Edits to a nanobody against a 2Fe-2S cluster binding domain

The starting design is a 124-residue nanobody (VHH) that sits against a 2Fe-2S iron-sulfur cluster binding domain-containing protein from Gammaproteobacteria, using all three CDR loops and part of its framework. All structures and binding outcomes here are computed predictions, not measurements.

Target sequence: MPEGASARFIGKGTTVNEEFVVRLARSGTAVTVPAGGSILYSLLTAGIEVPYACGVGICGACEQSVLSGTPEHRDFVLSEEEQAAGRVLICCAGSRTPELELDL

Starting binder: QVQLVESGGGSVQAGGSLRLSCAASGSTESLNLLAWFRQAPGKGREGVAVIAGQPYYNDAVKGRFTISQDNAKNTLYLQMNSLKPEDTAMYYCAAGRIDDYYGGYPYGGPLDYWGQGTQVTVSS

This is the structural model for those sequences.
Amino acid sequence: MPEGASARFIGKGTTVNEEFVVRLARSGTAVTVPAGGSILYSLLTAGIEVPYACGVGICGACEQSVLSGTPEHRDFVLSEEEQAAGRVLICCAGSRTPELELDL
Amino acid sequence: QVQLVESGGGSVQAGGSLRLSCAASGSTESLNLLAWFRQAPGKGREGVAVIAGQPYYNDAVKGRFTISQDNAKNTLYLQMNSLKPEDTAMYYCAAGRIDDYYGGYPYGGPLDYWGQGTQVTVSS
């Protein structure tokens, strides 16, 4: 595949995440995010409605809450304190853990 | 290969205005993700505004800054009005390509190209 054609996000940092699972605590659904993929894109492709706008980690419209797991933050909006409080921008974030649980 | 060169920075008093320009040269025809970032001393790089199909803004600048482009001149602009001391930073333009869309929303590749920056200083 051409390098710019993979299902991945942009944002700060260039490391491509390995595959991980996003669990949606309220619905009980799990969605696999492929290596280099986007949480946002993976949820939308699975038919799960979530808010979004810019898609590139600048506007904040895609913010969600993390209940468990450790996200890899790649946005240009959230402070370290806000990140520590469990806030994440799903259009650009990856995961440092094999699973993330979102309050969805 | 793409080169981005910012200009238009300077010093102004609070409440003033500046217009930043970012001239693009090289193989620019495929670039459709265009953004301004800023970095204050000792802080991380912060997104300011982006054109990704349409303009989007960081909440800190909404209503005061306007991003725009002139495709004929390969130039990206940032009009900055009602400037505040907290807007003091080095401003960078960046460009990349969005070539994946889902349901009409942008979903894209990296910002591959960055300028060297132009300094904006706002005194109280």
């Amino acid at each position: 595949m051409p390098e710019g054609a993979s299902a991945r996000f942009i944002g700060k940092g260039t490391t491509v995440n390995e595959e991980f699972v996003v669990r949606l605590a309220r619905s009980g659904t799990a969605v696999t995010v492929p290596a280099g993929g986007s949480i946002l894109y993976s949820l939308l492709t699975a038919g799960i409605e979530v808010p979004y706008a810019c898609g590139v980690g600048i506007c904040g419209a895609c913010e969600q809450s993390v209940l468990s797991g450790t996200p890899e933050h790649r946005d240009f909006v959230l402070s370290e304190e806000e990140q520590a409080a469990g806030r994440v921008l799903i259009c650009c974030a990856g995961s440092r853990t094999p699973e993330l649980e979102l309050d969805l | 290969q793409v080169q981005l060169v910012e200009s238009g920075g300077g010093s102004v008093q609070a409440g003033g205005s500046l217009r930043l320009s970012c001239a693009a040269s090289g193989s620019t025809e495929s670039l459709n993700l265009l953004a301004w970032f800023r970095q204050a001393p000792g802080k991380g790089r912060e997104g300011v505004a982006v054109i990704a199909g349409q303009p989007y803004y960081n909440d800190a600048v909404k209503g005061r800054f306007t991003i725009s482009q002139d495709n004929a001149k390969n130039t990206l602009y940032l009009q900055m009005n009602s400037l505040k001391p907290e807007d003091t930073a080095m401003y960078y333009c960046a460009a990349g390509r969005i070539d994946d869309y889902y349901g009409g929303y942008p979903y894209g590749g990296p910002l591959d190209y960055w300028g060297q920056g132009t300094q904006v200083t706002v005194s109280s």

Numbering is sequential along each chain, with no antibody scheme. Binder Leu33, Phe37 and Val50 cover a hydrophobic patch of target Val56, Ile58 and Phe76, and binder Gly47 pairs backbones with that phenylalanine. Binder Tyr56 rests on target Ala53 and Cys54. In CDR3, Tyr102, Tyr105 and Tyr107 gather around the target helix bearing Tyr41. Each mutant is made from, and compared with, the best design so far, called the baseline.

V50Y/Y105F alters binder Val50, which contacts target Val56 and Ile58, and binder Tyr105, which contacts target Tyr41, Leu44 and Tyr52. Binding is expected to decrease sharply. No reliable pose emerges. Tyrosine may be too bulky for position 50, but the edits cannot be separated.

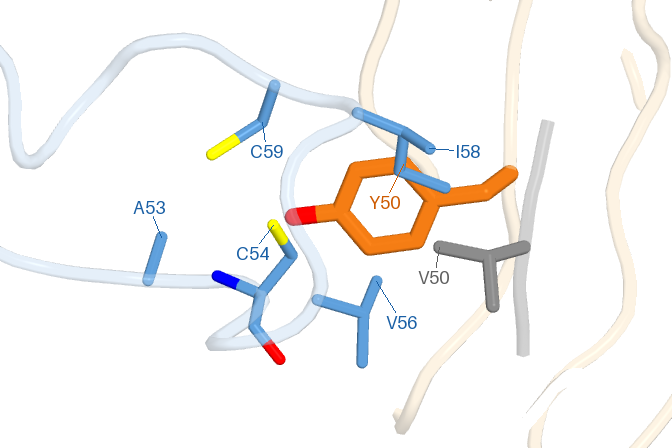
V50Y, with the old side chain gray, the new one orange, and target residues including Val56 and Ile58 blue. The close-ups each come from a single predicted structure, whose polar contacts are dashed; the text follows the consensus of the predictions, so the two can differ.

D100Y replaces a CDR3 aspartate that grazes target Ser6. Predicted binding parallels the baseline. The new tyrosine finds no lasting partner, the pose shifts, and binder Tyr102 and Tyr105 leave target Tyr41 and Tyr52, respectively. The acidic group appears dispensable.

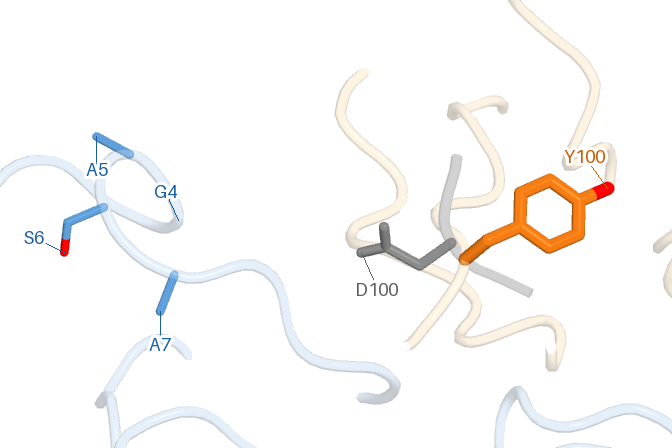
D100Y beside target Gly4, Ala5, Ser6 and Ala7.

D100Q puts a neutral amide at the same position near target Ser6. Modelled binding remains comparable. The glutamine brushes target Arg8 in a shifted pose. Binder Tyr105 leaves target Leu44 and Tyr52, and binder Tyr107 loses its hydrogen bond to the target Arg8 backbone, suggesting that CDR3 has several similarly acceptable arrangements.

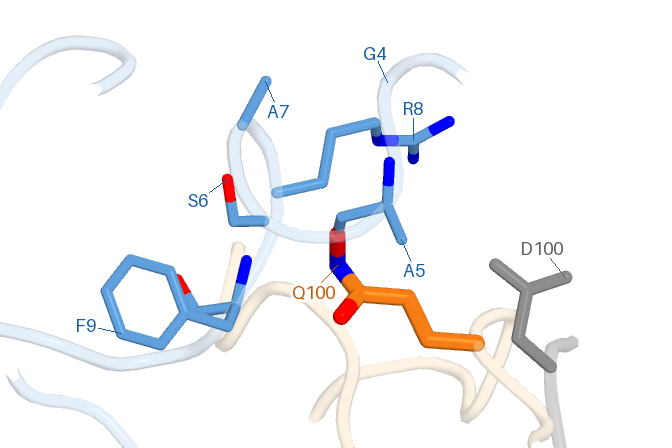
D100Q beside the target stretch from Gly4 to Phe9.

L33T/G103L changes CDR1 Leu33, which lies against target Val56, and CDR3 Gly103, which has no regular partner. Binding is expected to decrease, and the binder cannot be placed confidently. Threonine may cover the target valine less well, or leucine may restrict a loop that needs glycine's flexibility.

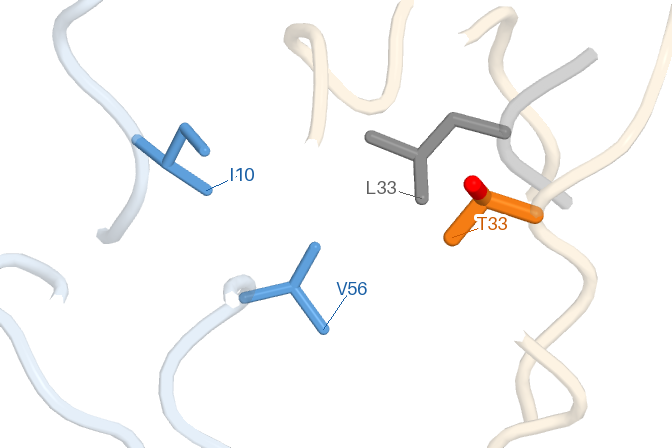
L33T with target Ile10 and Val56.

Y56M/G109F changes CDR2 Tyr56, on target Ala53 and Cys54, and CDR3 Gly109, which skims target Ile10. The mutant is predicted to underperform the baseline. Its pose is uncertain, so losing the flat tyrosine ring and crowding position 109 are both possible causes.

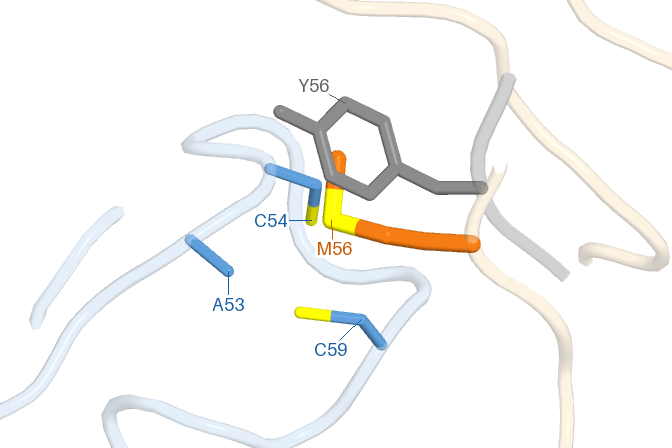
Y56M with target Ala53, Cys54 and Cys59.

G103S/Y107F adds a side chain at binder Gly103 and removes the hydroxyl from binder Tyr107, which contacts target Ala7, Arg8, Ser38 and Tyr41 and hydrogen-bonds to the Arg8 backbone. Computed binding deteriorates, with no dependable pose. The missing hydroxyl could matter, although both mutants lacking Gly103 fare poorly, which also fits a need for glycine.

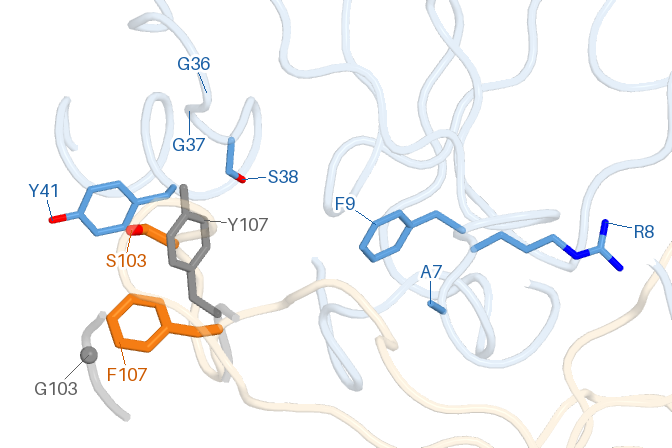
G103S/Y107F with target Ala7, Arg8, Ser38 and Tyr41.

P110N replaces a CDR3 proline in light contact with target Arg8 and Ile10. Binding is expected to increase, and this mutant becomes the baseline. The asparagine only grazes Ile10, while binder Tyr105 leaves target Leu44 and binder Tyr107 loses its bond to target Arg8. These contacts do not explain the gain; releasing proline's backbone constraint may help.

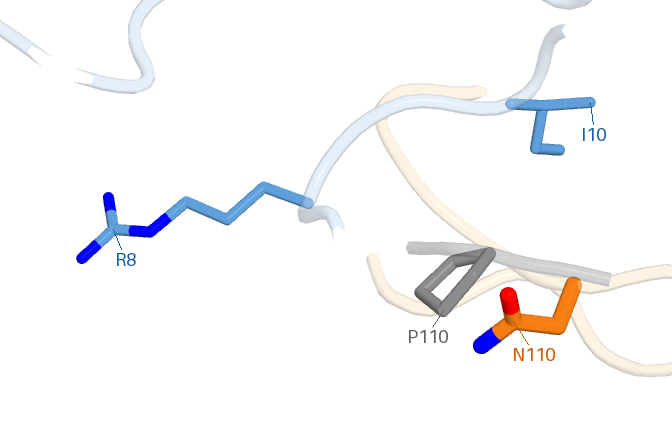
P110N with target Arg8 and Ile10.

L111W enlarges a CDR3 leucine that makes no consistent target contact. Predicted binding outperforms the baseline, and the edit is kept. The tryptophan reaches target Ile58 and Phe76, and binder Tyr105 gains a hydrogen bond to target Tyr52. The broad indole probably buries more of the hydrophobic patch already engaged by the framework.

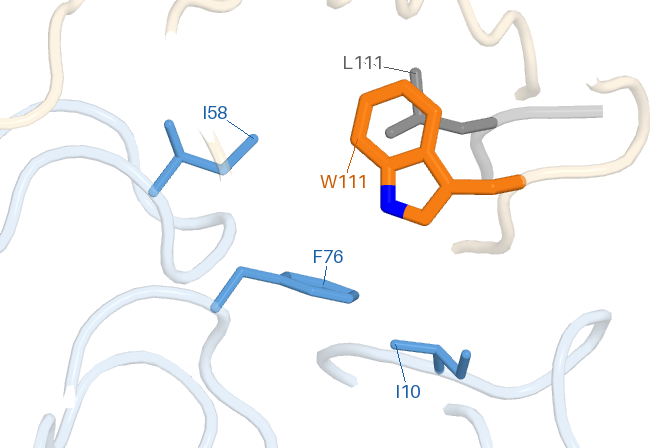
L111W with target Ile10, Ile58 and Phe76.

Y56G removes the CDR2 ring that rests on target Ala53 and Cys54. Modelled binding deteriorates. Glycine only skims target Cys54 and Cys59. The pose shifts, bringing binder Val50 onto target Cys54 and breaking the bond between binder Tyr105 and target Tyr52. The ring likely covers this target loop and steadies the binder's orientation.

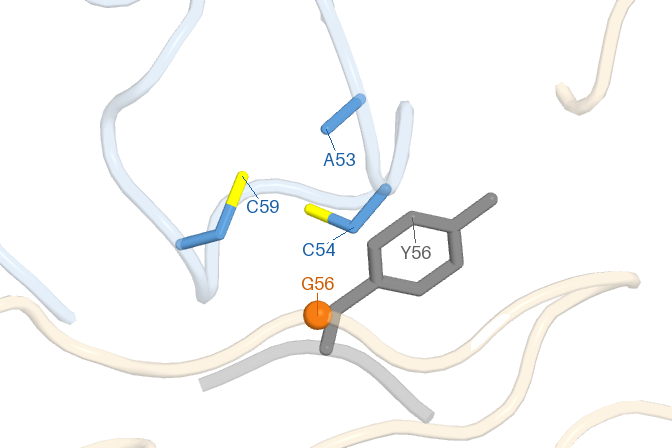
Y56G with target Ala53, Cys54 and Cys59.

T28I/A52V changes CDR1 Thr28, which has no stable contact, and CDR2 Ala52, which just reaches target Cys54. Binding is expected to increase, and both edits enter the baseline. The valine now sits against Cys54, while the isoleucine remains unengaged. Added nonpolar contact at position 52 is the likelier explanation, though neither edit is tested alone.

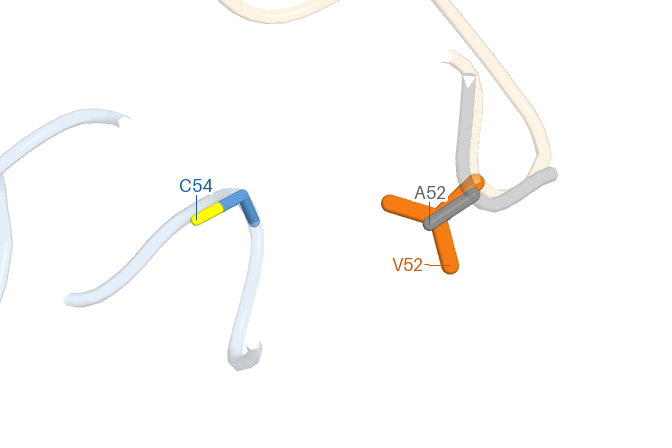
A52V with target Cys54.

V50I adds one carbon to the CDR2 valine on target Val56 and Ile58. The mutant is predicted to underperform the baseline by a wide margin. Isoleucine keeps both partners, but binder Trp111 loses target Ile58. Together with the earlier tyrosine mutant, this suggests a tight space where extra bulk disturbs neighbouring packing.

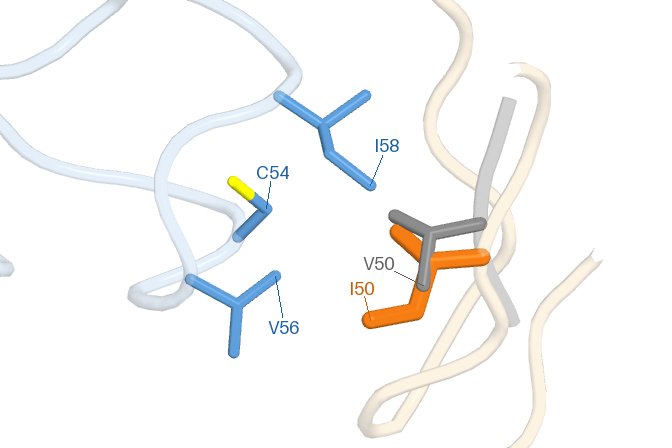
V50I with target Cys54, Val56 and Ile58.

W111F shrinks the CDR3 ring lying on target Ile58 and Phe76. Computed binding remains comparable, and tryptophan stays. Phenylalanine touches both residues only lightly. An aromatic ring may suit this position better than leucine, but close packing alone does not explain that preference.

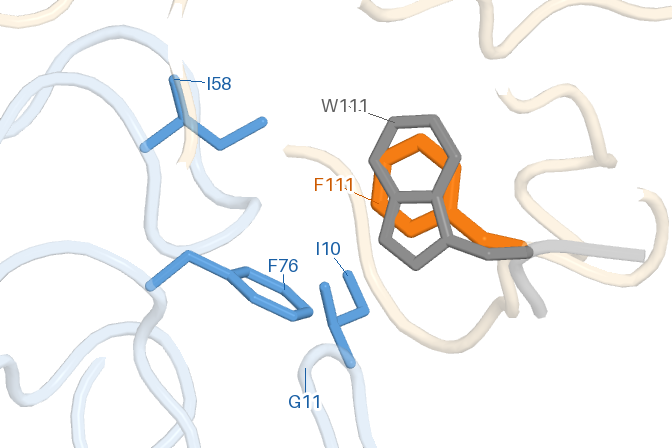
W111F with target Ile10, Gly11, Ile58 and Phe76.

D100Y/Y101G changes two CDR3 residues without persistent target contacts. Binding is expected to increase, and both edits are carried forward. Binder Tyr100 stays unengaged and Gly101 brushes target Tyr41, to which binder Tyr102 gains a backbone hydrogen bond. Binder Ile98 trades target Ile10 for Val56, and binder Tyr105 reaches target Thr45. Since D100Y alone is neutral on an earlier baseline, glycine may be what lets the loop resettle, although a joint effect is possible.

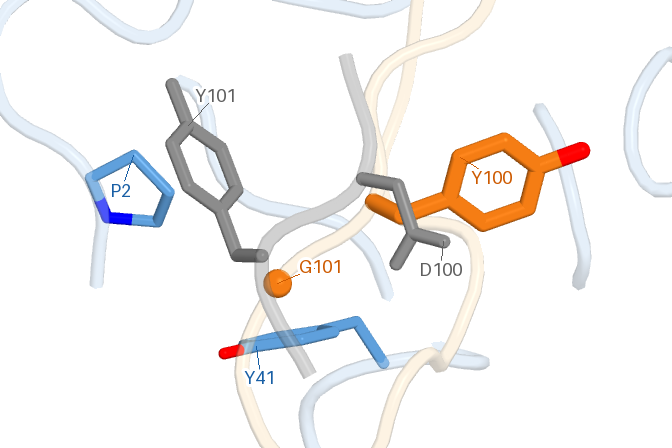
D100Y/Y101G with target Pro2 and Tyr41, the old binder laid onto the new pose.

I98T/G101D changes binder Ile98, on target Gly55 and Val56, and binder Gly101, at the edge of target Tyr41. Predicted binding underperforms the baseline. Threonine scarcely reaches Val56, while aspartate lies against Tyr41. As the pose shifts, binder Tyr102 packs against target Tyr41 and binder Tyr107 leaves it for target Gly37 and Ser38. Binder Tyr105 and Pro106 lose target Thr45 and Tyr52, respectively. Reduced hydrophobic cover or a less flexible loop could be responsible.

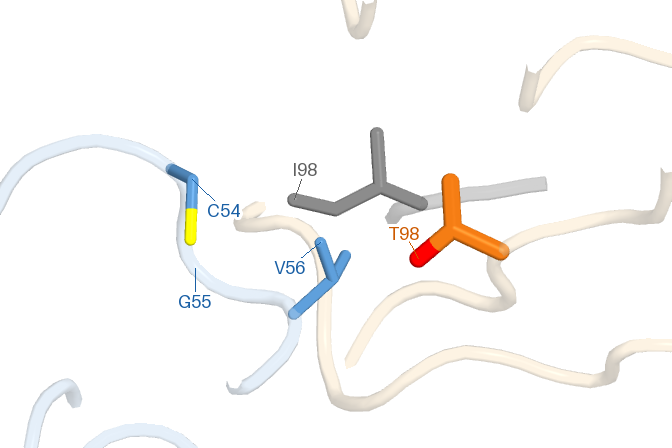
I98T with target Cys54, Gly55 and Val56.

I98S/Y100W replaces the same isoleucine on target Gly55 and Val56 and enlarges the unengaged binder Tyr100. Modelled binding deteriorates. The binder shifts, and both new residues merely graze target Pro2. Both mutants with a small polar residue at position 98 lose ground, suggesting a need for nonpolar bulk, though neither isolates it.

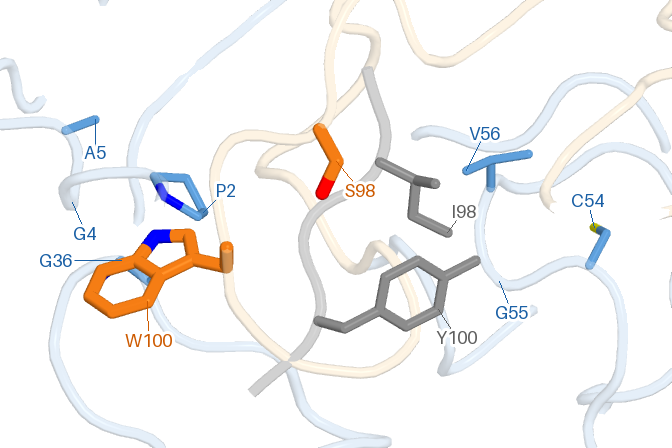
I98S/Y100W with target Pro2, Gly55 and Val56.

Y102N/Y105L replaces binder Tyr102, which contacts target Thr45 and makes a backbone hydrogen bond to target Tyr41, and binder Tyr105, on target Tyr41, Leu44 and Thr45. Binding is expected to stay level, and the baseline is unchanged. Asparagine preserves the bond and leucine still covers Tyr41 and Leu44, though neither holds Thr45. A backbone bond and a nonpolar side chain apparently suffice along this helix.

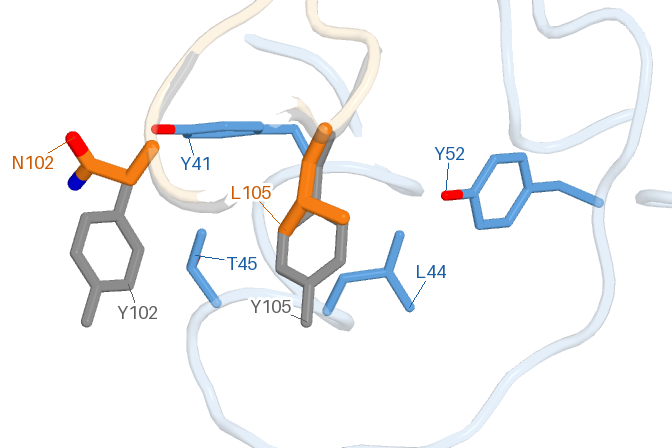
Y102N/Y105L with target Tyr41, Leu44, Thr45 and Tyr52.

The best design overall carries T28I/A52V/D100Y/Y101G/P110N/L111W. It is predicted to bind far better than the starting design, with a confidently modelled interface.

Final binder: QVQLVESGGGSVQAGGSLRLSCAASGSIESLNLLAWFRQAPGKGREGVAVIVGQPYYNDAVKGRFTISQDNAKNTLYLQMNSLKPEDTAMYYCAAGRIDYGYGGYPYGGNWDYWGQGTQVTVSS

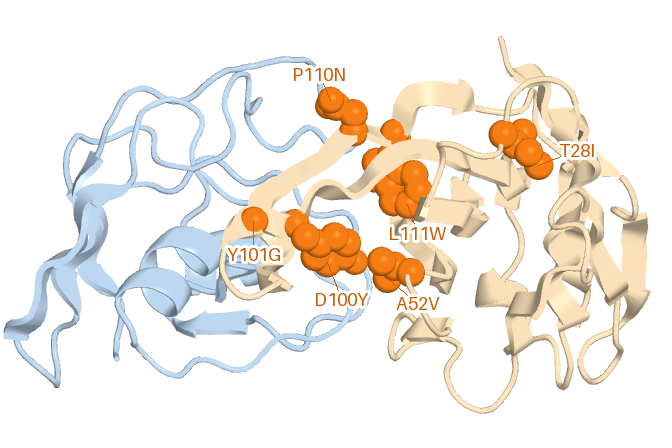
The final complex, with the target pale blue, the binder pale orange, and side chains that differ from the start as orange spheres.

The predictions favor closely fitted hydrophobic cover over target Val56, Ile58 and Phe76. The binder supplies it through aliphatic Leu33 and Ile98, compact Val50, Phe37, and tryptophan or phenylalanine at 111. Target Ala53 and Cys54 are best served by the ring of binder Tyr56, possibly helped by valine at 52. The target helix accepts either tyrosine or leucine from binder position 105. Backbone hydrogen bonds complete the interface, linking binder Gly47, Tyr102 and Gly109 to target Phe76, Tyr41 and Phe9, respectively.

The predictions also favor a CDR3 with room to adjust, with asparagine over proline at 110 and probably glycine at 101. They argue against enlarging binder Val50 or stripping the ring from Tyr56. Less certainly, because the evidence comes from paired edits, they discourage small polar residues at binder positions 33 and 98, removal of the Tyr107 hydroxyl, and replacement of Gly103 or Gly109.